# Shaping a minibinder against an actinomycete aldehyde dehydrogenase

The target is listed as an aldehyde dehydrogenase from Actinomycetes, and its sequence may represent just one domain.

Target sequence: MLMADHIVETTVPVTGVETEQDVVKCLQSLYDEFARLGLGQATFEITDEHTVLYIKHKDSIEPDLEAVDHALRAAGDYSIANT

Starting binder, 94 residues: RKRRRLEIEKLREDLEELAKKFRNAKSTDERREIYDEMEKVIEKLIDKGSELARFFRRNIDFMSDEADSNFDDDAPSLIDWALRIARTVFRLLA

The site spans a helical stretch of the target, from E20 to Y31, and strands that include I7, E9, Q41 to T47 and Y54 to K56. Every structure and binding verdict here is computed, not measured. Each mutant is made from the best design so far, called the reference, and compared with it.

## 1. F55W, R84K and R91A

Binder F55, in helix 3, rests on target V24, L27, Q28 and Y31. In helix 4, R84 and R91 form salt bridges to target E9 and D48. How do these replacements affect predicted binding?

Very negatively. W55 keeps most of the packing, but both bridges vanish, and K84 sits near the like charge of target K56. Hydrogen bonds to target Q28 and Q41 also go. The lost charge pairs probably contribute.

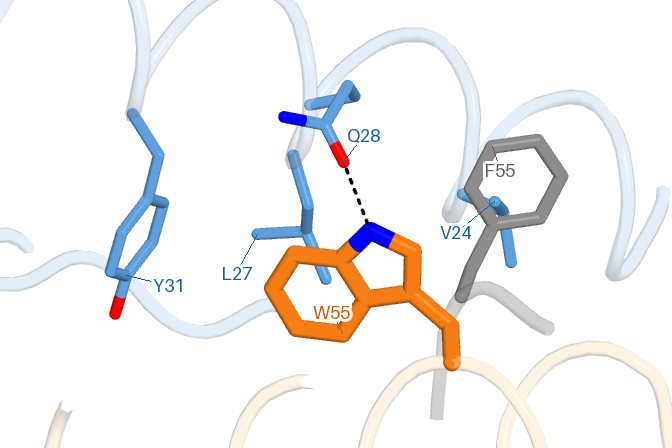
F55W by target V24, L27, Q28 and Y31, with the old binder overlaid on the new pose (old side chain gray, new orange, target blue). The close-ups each come from a single predicted structure, whose polar contacts are dashed; the description keeps to bonds found in a majority of the models.

## 2. R54L and R87S

Binder R54, in helix 3, hydrogen-bonds to target Q28, while R87 in helix 4 grazes target E45. On a budget that covers only predicted improvements, does this mutant qualify?

It doesn't; predicted binding plunges, and no reliable pose emerges. Leucine cannot supply the hydrogen bond, and serine removes a positive charge near an acid. Either could matter.

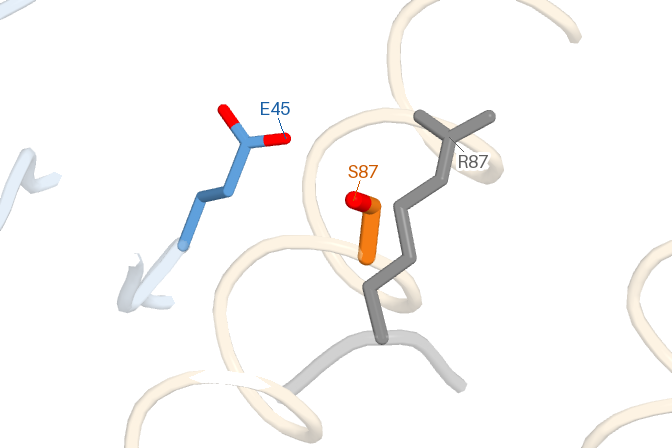
R87S near target E45, overlaid on the reference pose.

## 3. E51F, F55Y and R87E

Binder E51, in a loop, brushes target E20, Q21 and V24. F55 covers the target's helical patch, and R87 lies by its E45. Is predicted binding impaired?

Yes, severely, and the binder's placement is uncertain. E87 may repel target E45, and the hydroxyl of Y55 may suit a largely nonpolar patch poorly.

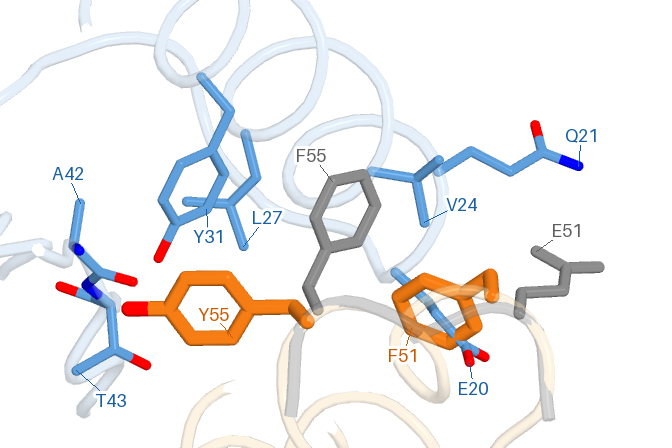
F55Y and E51F overlaid on the reference pose, by target E20, V24, L27 and Y31.

## 4. L52N and W81L

Binder L52, in helix 3, nestles against target E20, V23 and V24. W81, in helix 4, lies across target Q41, A42, T43 and K56. Are these replacements bad news for predicted binding?

Yes, very bad news, with no dependable pose. Asparagine brings polarity to two valines, and leucine offers less surface than tryptophan, so both contact patches may suffer.

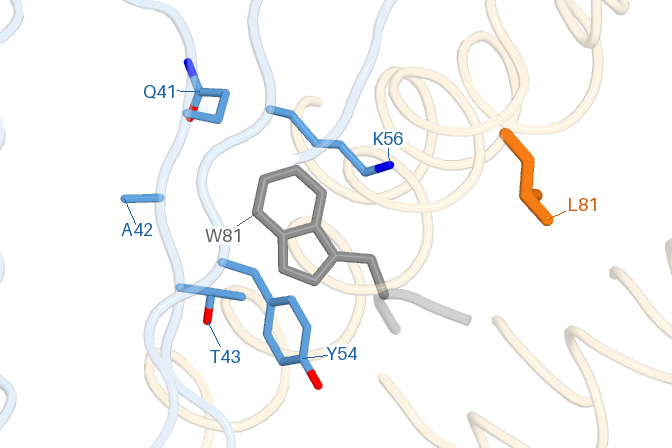
W81L overlaid on the reference pose, by target Q41, T43 and K56.

## 5. S77G and R91K

In binder helix 4, S77 hydrogen-bonds to target K56, and R91 touches target I46 while pairing with D48. How does modelled binding respond?

Positively, and this mutant becomes the reference. G77 makes no lasting contact, but K91 keeps the D48 bridge and lies against both I46 and T47. Binder N59 gains a hydrogen bond to target T43. Unlike alanine in mutant 1, lysine preserves charge and reach, which probably suits this spot, though neither replacement can be credited alone.

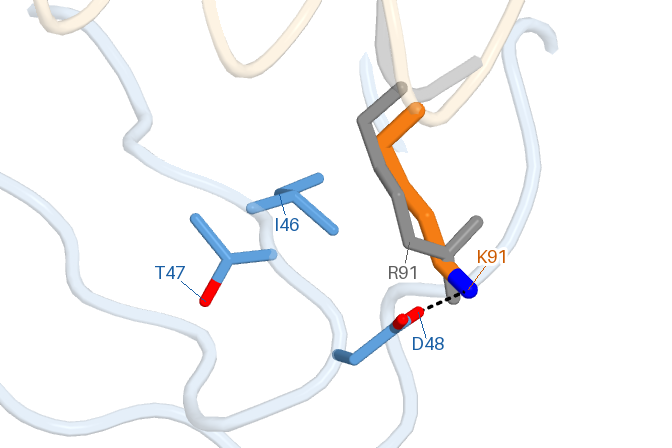
R91K beside target I46, T47 and D48.

## 6. R58W and R84Y

Binder R58, in helix 3, leans on target Y31 and hydrogen-bonds to the G40 backbone. R84 pairs with target E9 and touches E45 and Y54. Does this mutant earn a place in a budget reserved for predicted gains?

No; computed binding falls steeply, leaving no trustworthy pose. Uncharged rings probably cannot reproduce these arginines' polar contacts.

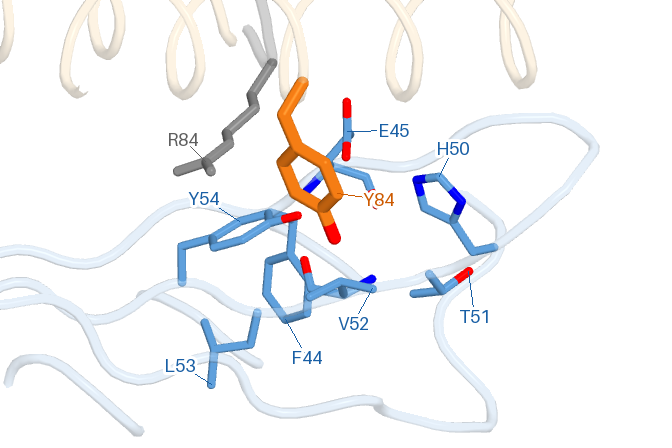
R84Y overlaid on the reference pose, near target F44, E45 and Y54.

## 7. E51D, R54E and R58Y

Binder E51 now bonds through its backbone to target E20. R54 bonds to target Q28, and R58 contacts Y31 and G40. Do these replacements impair modelled binding?

Yes, greatly. D51 keeps the backbone bond but puts its charge close to target E20. E54 loses Q28, and Y58 only skims Q41. Repulsion and lost hydrogen bonds are plausible causes.

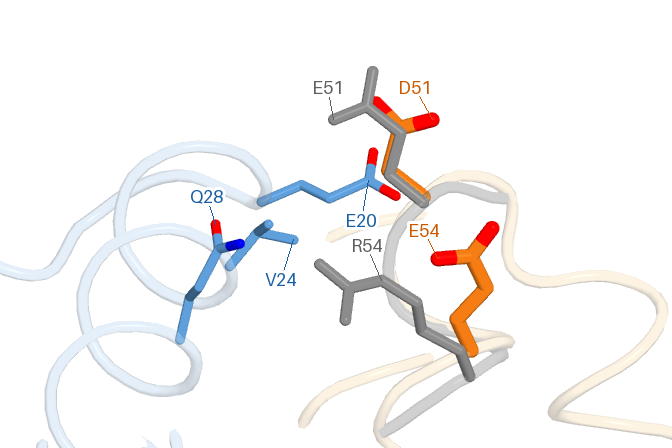
E51D and R54E near target E20, V24 and Q28.

## 8. F55N, W81R and R87K

Binder F55 covers the helical patch. W81 spans the target strands, now also hydrogen-bonding to E9, and R87 forms a salt bridge to target E45. Is this mutant bad news for expected binding?

Yes, decidedly, and its pose is unresolved. Removing both aromatic rings likely costs much packing, and R81 may be repelled by target K56.

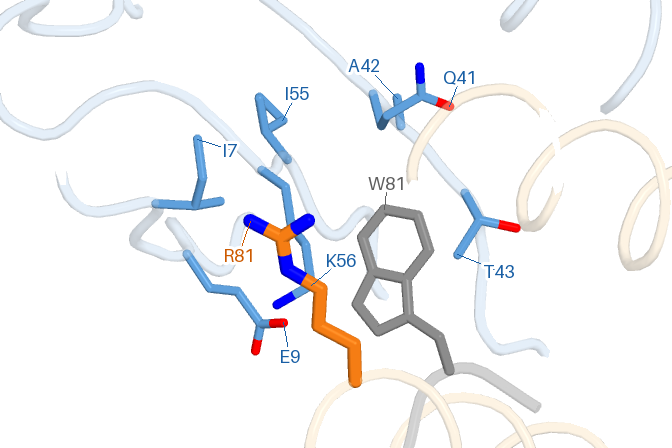
W81R overlaid on the reference pose, near target E9, T43 and K56.

## 9. R54Q and R58S

These binder arginines reach target Q28 and Y31, respectively. What happens to predicted binding when both become shorter and neutral?

It declines. Q54 only just reaches Q28, while S58 trades Y31 and G40 for a hydrogen bond to target Q41. The new bond apparently does not make up for the lost reach.

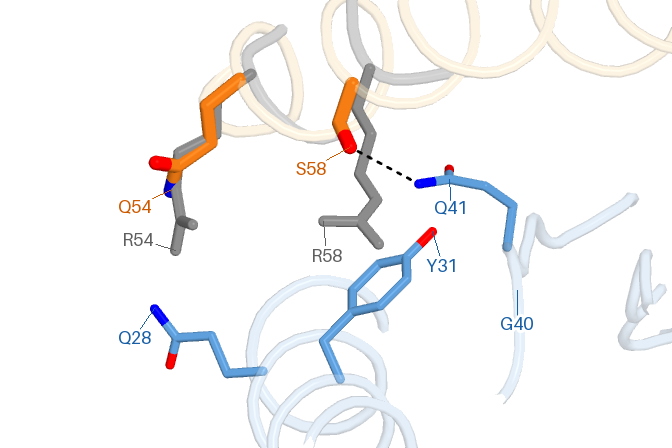
R58S and R54Q by target Q28, Y31, G40 and Q41.

## 10. F56L and L93M

Binder F56, in helix 3, lightly touches target T43, and L93, in helix 4, sits against target E20. If only predicted improvements are affordable, does this pair qualify?

It doesn't; modelled binding drops sharply. Neither new residue holds a target contact, and binder R54 and N59 lose hydrogen bonds to target Q28 and Y31. These modest replacements may shift how the helices sit.

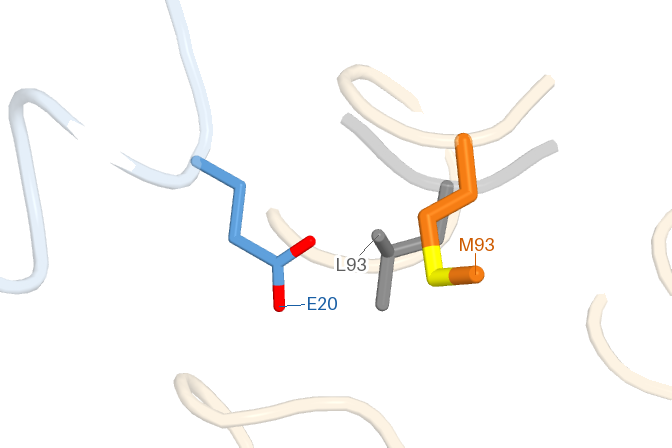
L93M near target E20.

## 11. F56Y and R87K

Binder F56 grazes target T43, and R87 pairs with target E45. Is computed binding impaired here?

Yes, it is. K87 retains the salt bridge and also lies against E45, while Y56 loses touch with the target. Suspicion leans toward position 56, but so small a contact change explains little.

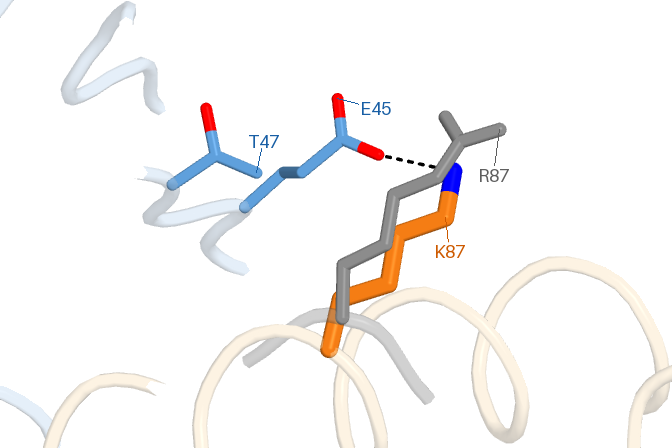
R87K beside target E45 and T47.

## 12. S50L and I85Q

Binder S50, in a loop, has marginal contact with target E20, as does I85, in helix 4, with target T43. Do these replacements spell bad news for predicted binding?

They do: the loss is large and the pose doubtful. Such faint contacts don't account for it, though a polar glutamine might disturb the binder's own packing.

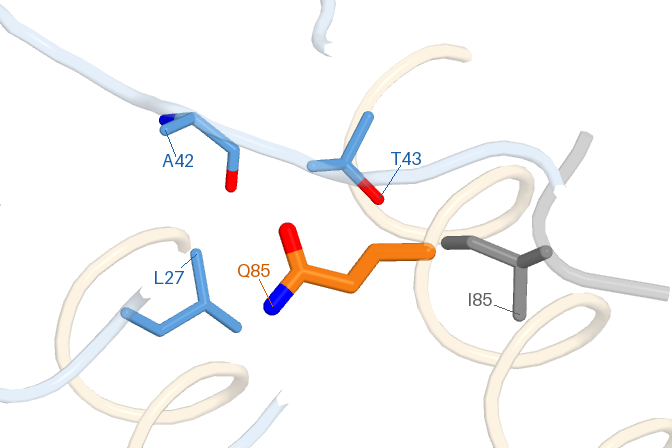
I85Q near target L27, A42 and T43.

## 13. L52V and R87K

Binder L52 fits against target E20, V23 and V24, and R87 bridges to target E45. How is expected binding affected?

Very negatively, with no credible placement. K87 keeps its bridge in mutant 11, so V52 is the likelier culprit. Valine is shorter than leucine and less favorable in a helix.

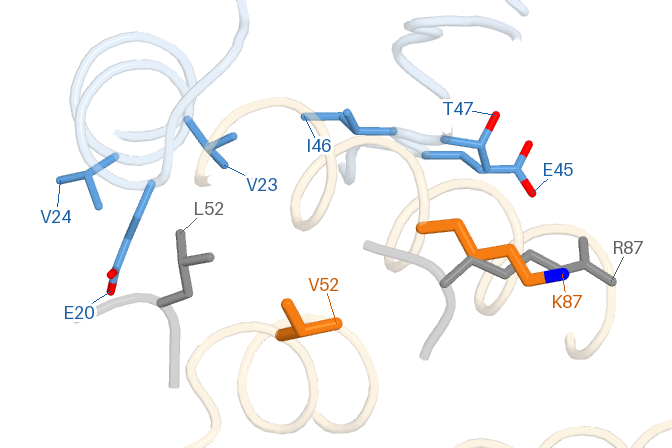
L52V and R87K overlaid on the reference pose, by target E20, V23, V24 and E45.

## 14. K48L, G49A and E66L

Binder K48 in helix 2 and E66 in helix 3 have no stable target contact, and G49 in helix 2 just brushes target E20. Would a budget limited to predicted gains cover this mutant?

It would; predicted binding rises, making this the reference. L66 settles against target I7, and binder M63 picks up target K56, although L52 loses target V24. Contacts at binder positions 48 and 49 are unchanged. Pairing leucine with a nonpolar isoleucine may extend the interface, but the helix 2 replacements could also help by steadying the fold.

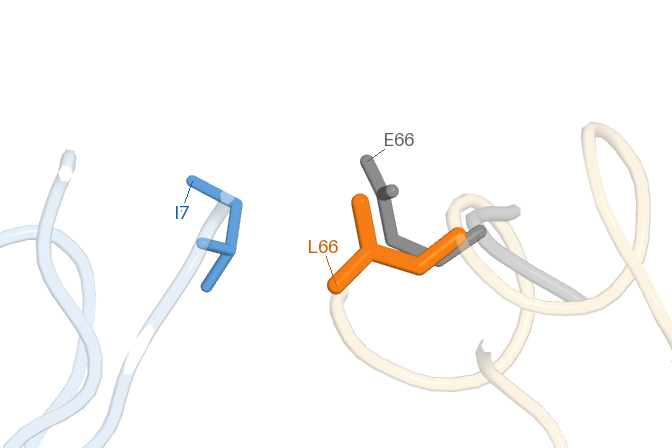
E66L beside target I7.

## 15. F55L, N70E and W81Y

Binder F55 and W81 cover the target's helical patch and strands, respectively, while N70, in a loop, has no persistent target contact. Do these replacements impair predicted binding?

Yes, heavily, and no convincing pose remains. Both smaller side chains may leave packing incomplete, though E70 could share the blame.

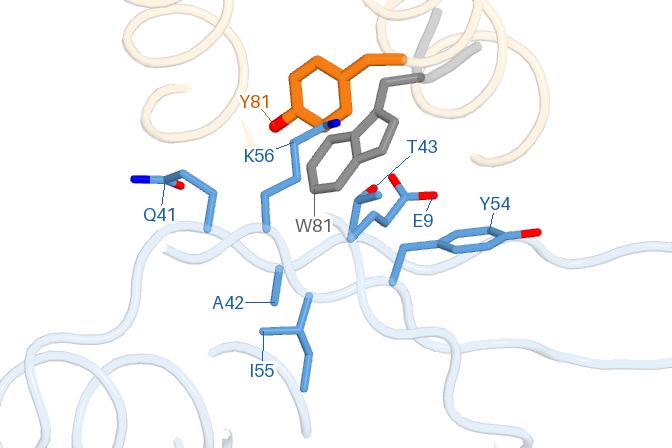
W81Y near target E9, Q41, T43, Y54 and K56.

## 16. K10R and N70E

Neither binder K10, in helix 1, nor N70 steadily touches the target. Is replacing them bad news for modelled binding?

Yes, very much so. The new residues also stay clear of the target. Elsewhere some contacts appear, but binder N59, L66 and L93 lose target Y31, I7 and E20, respectively. Any effect seems indirect, and its cause is unclear.

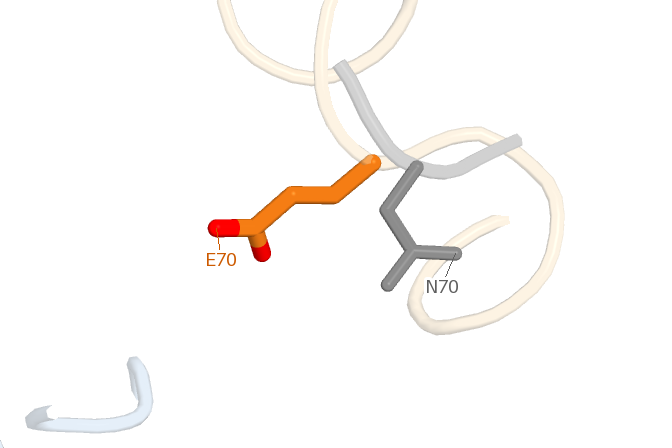
N70E, with no target residue close enough to draw.

## What this target wants

The best design is mutant 14, carrying K48L, G49A, E66L, S77G and R91K. It is predicted to bind far better than the start, with a confidently modelled interface.

Final sequence: RKRRRLEIEKLREDLEELAKKFRNAKSTDERREIYDEMEKVIEKLIDLASELARFFRRNIDFMSDLADSNFDDDAPGLIDWALRIARTVFKLLA

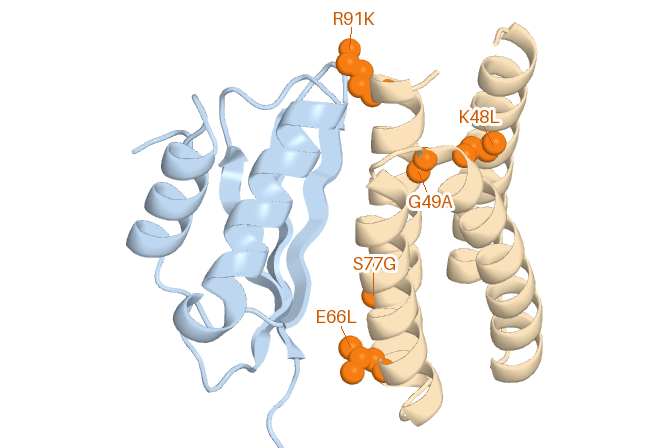
The final complex, with the target pale blue, the binder pale orange and side chains that differ from the start as orange spheres.

Because replacements come in groups, each position's role is inferred. The predictions favor a nonpolar footing: binder L52 at target V23, F55 on V24, L27 and Y31, W81 across the strands, and L66 on I7. Binder T88 and L92 complete the packing around target I46.

They also favor long, positive side chains facing the target's acids: binder R84 at E9, R87 at E45 and K91 at D48. Hydrogen bonds come from binder R54 to target Q28, N59 to Y31, Q41 and T43, and T88 to the strand backbone.

The models argue against shrinking the nonpolar anchors, removing the salt bridges, replacing binder R54 and R58, or bringing like charges together. Even mutants that alter residues with little target contact, such as binder F56, I85 and N70, can lose substantial predicted binding.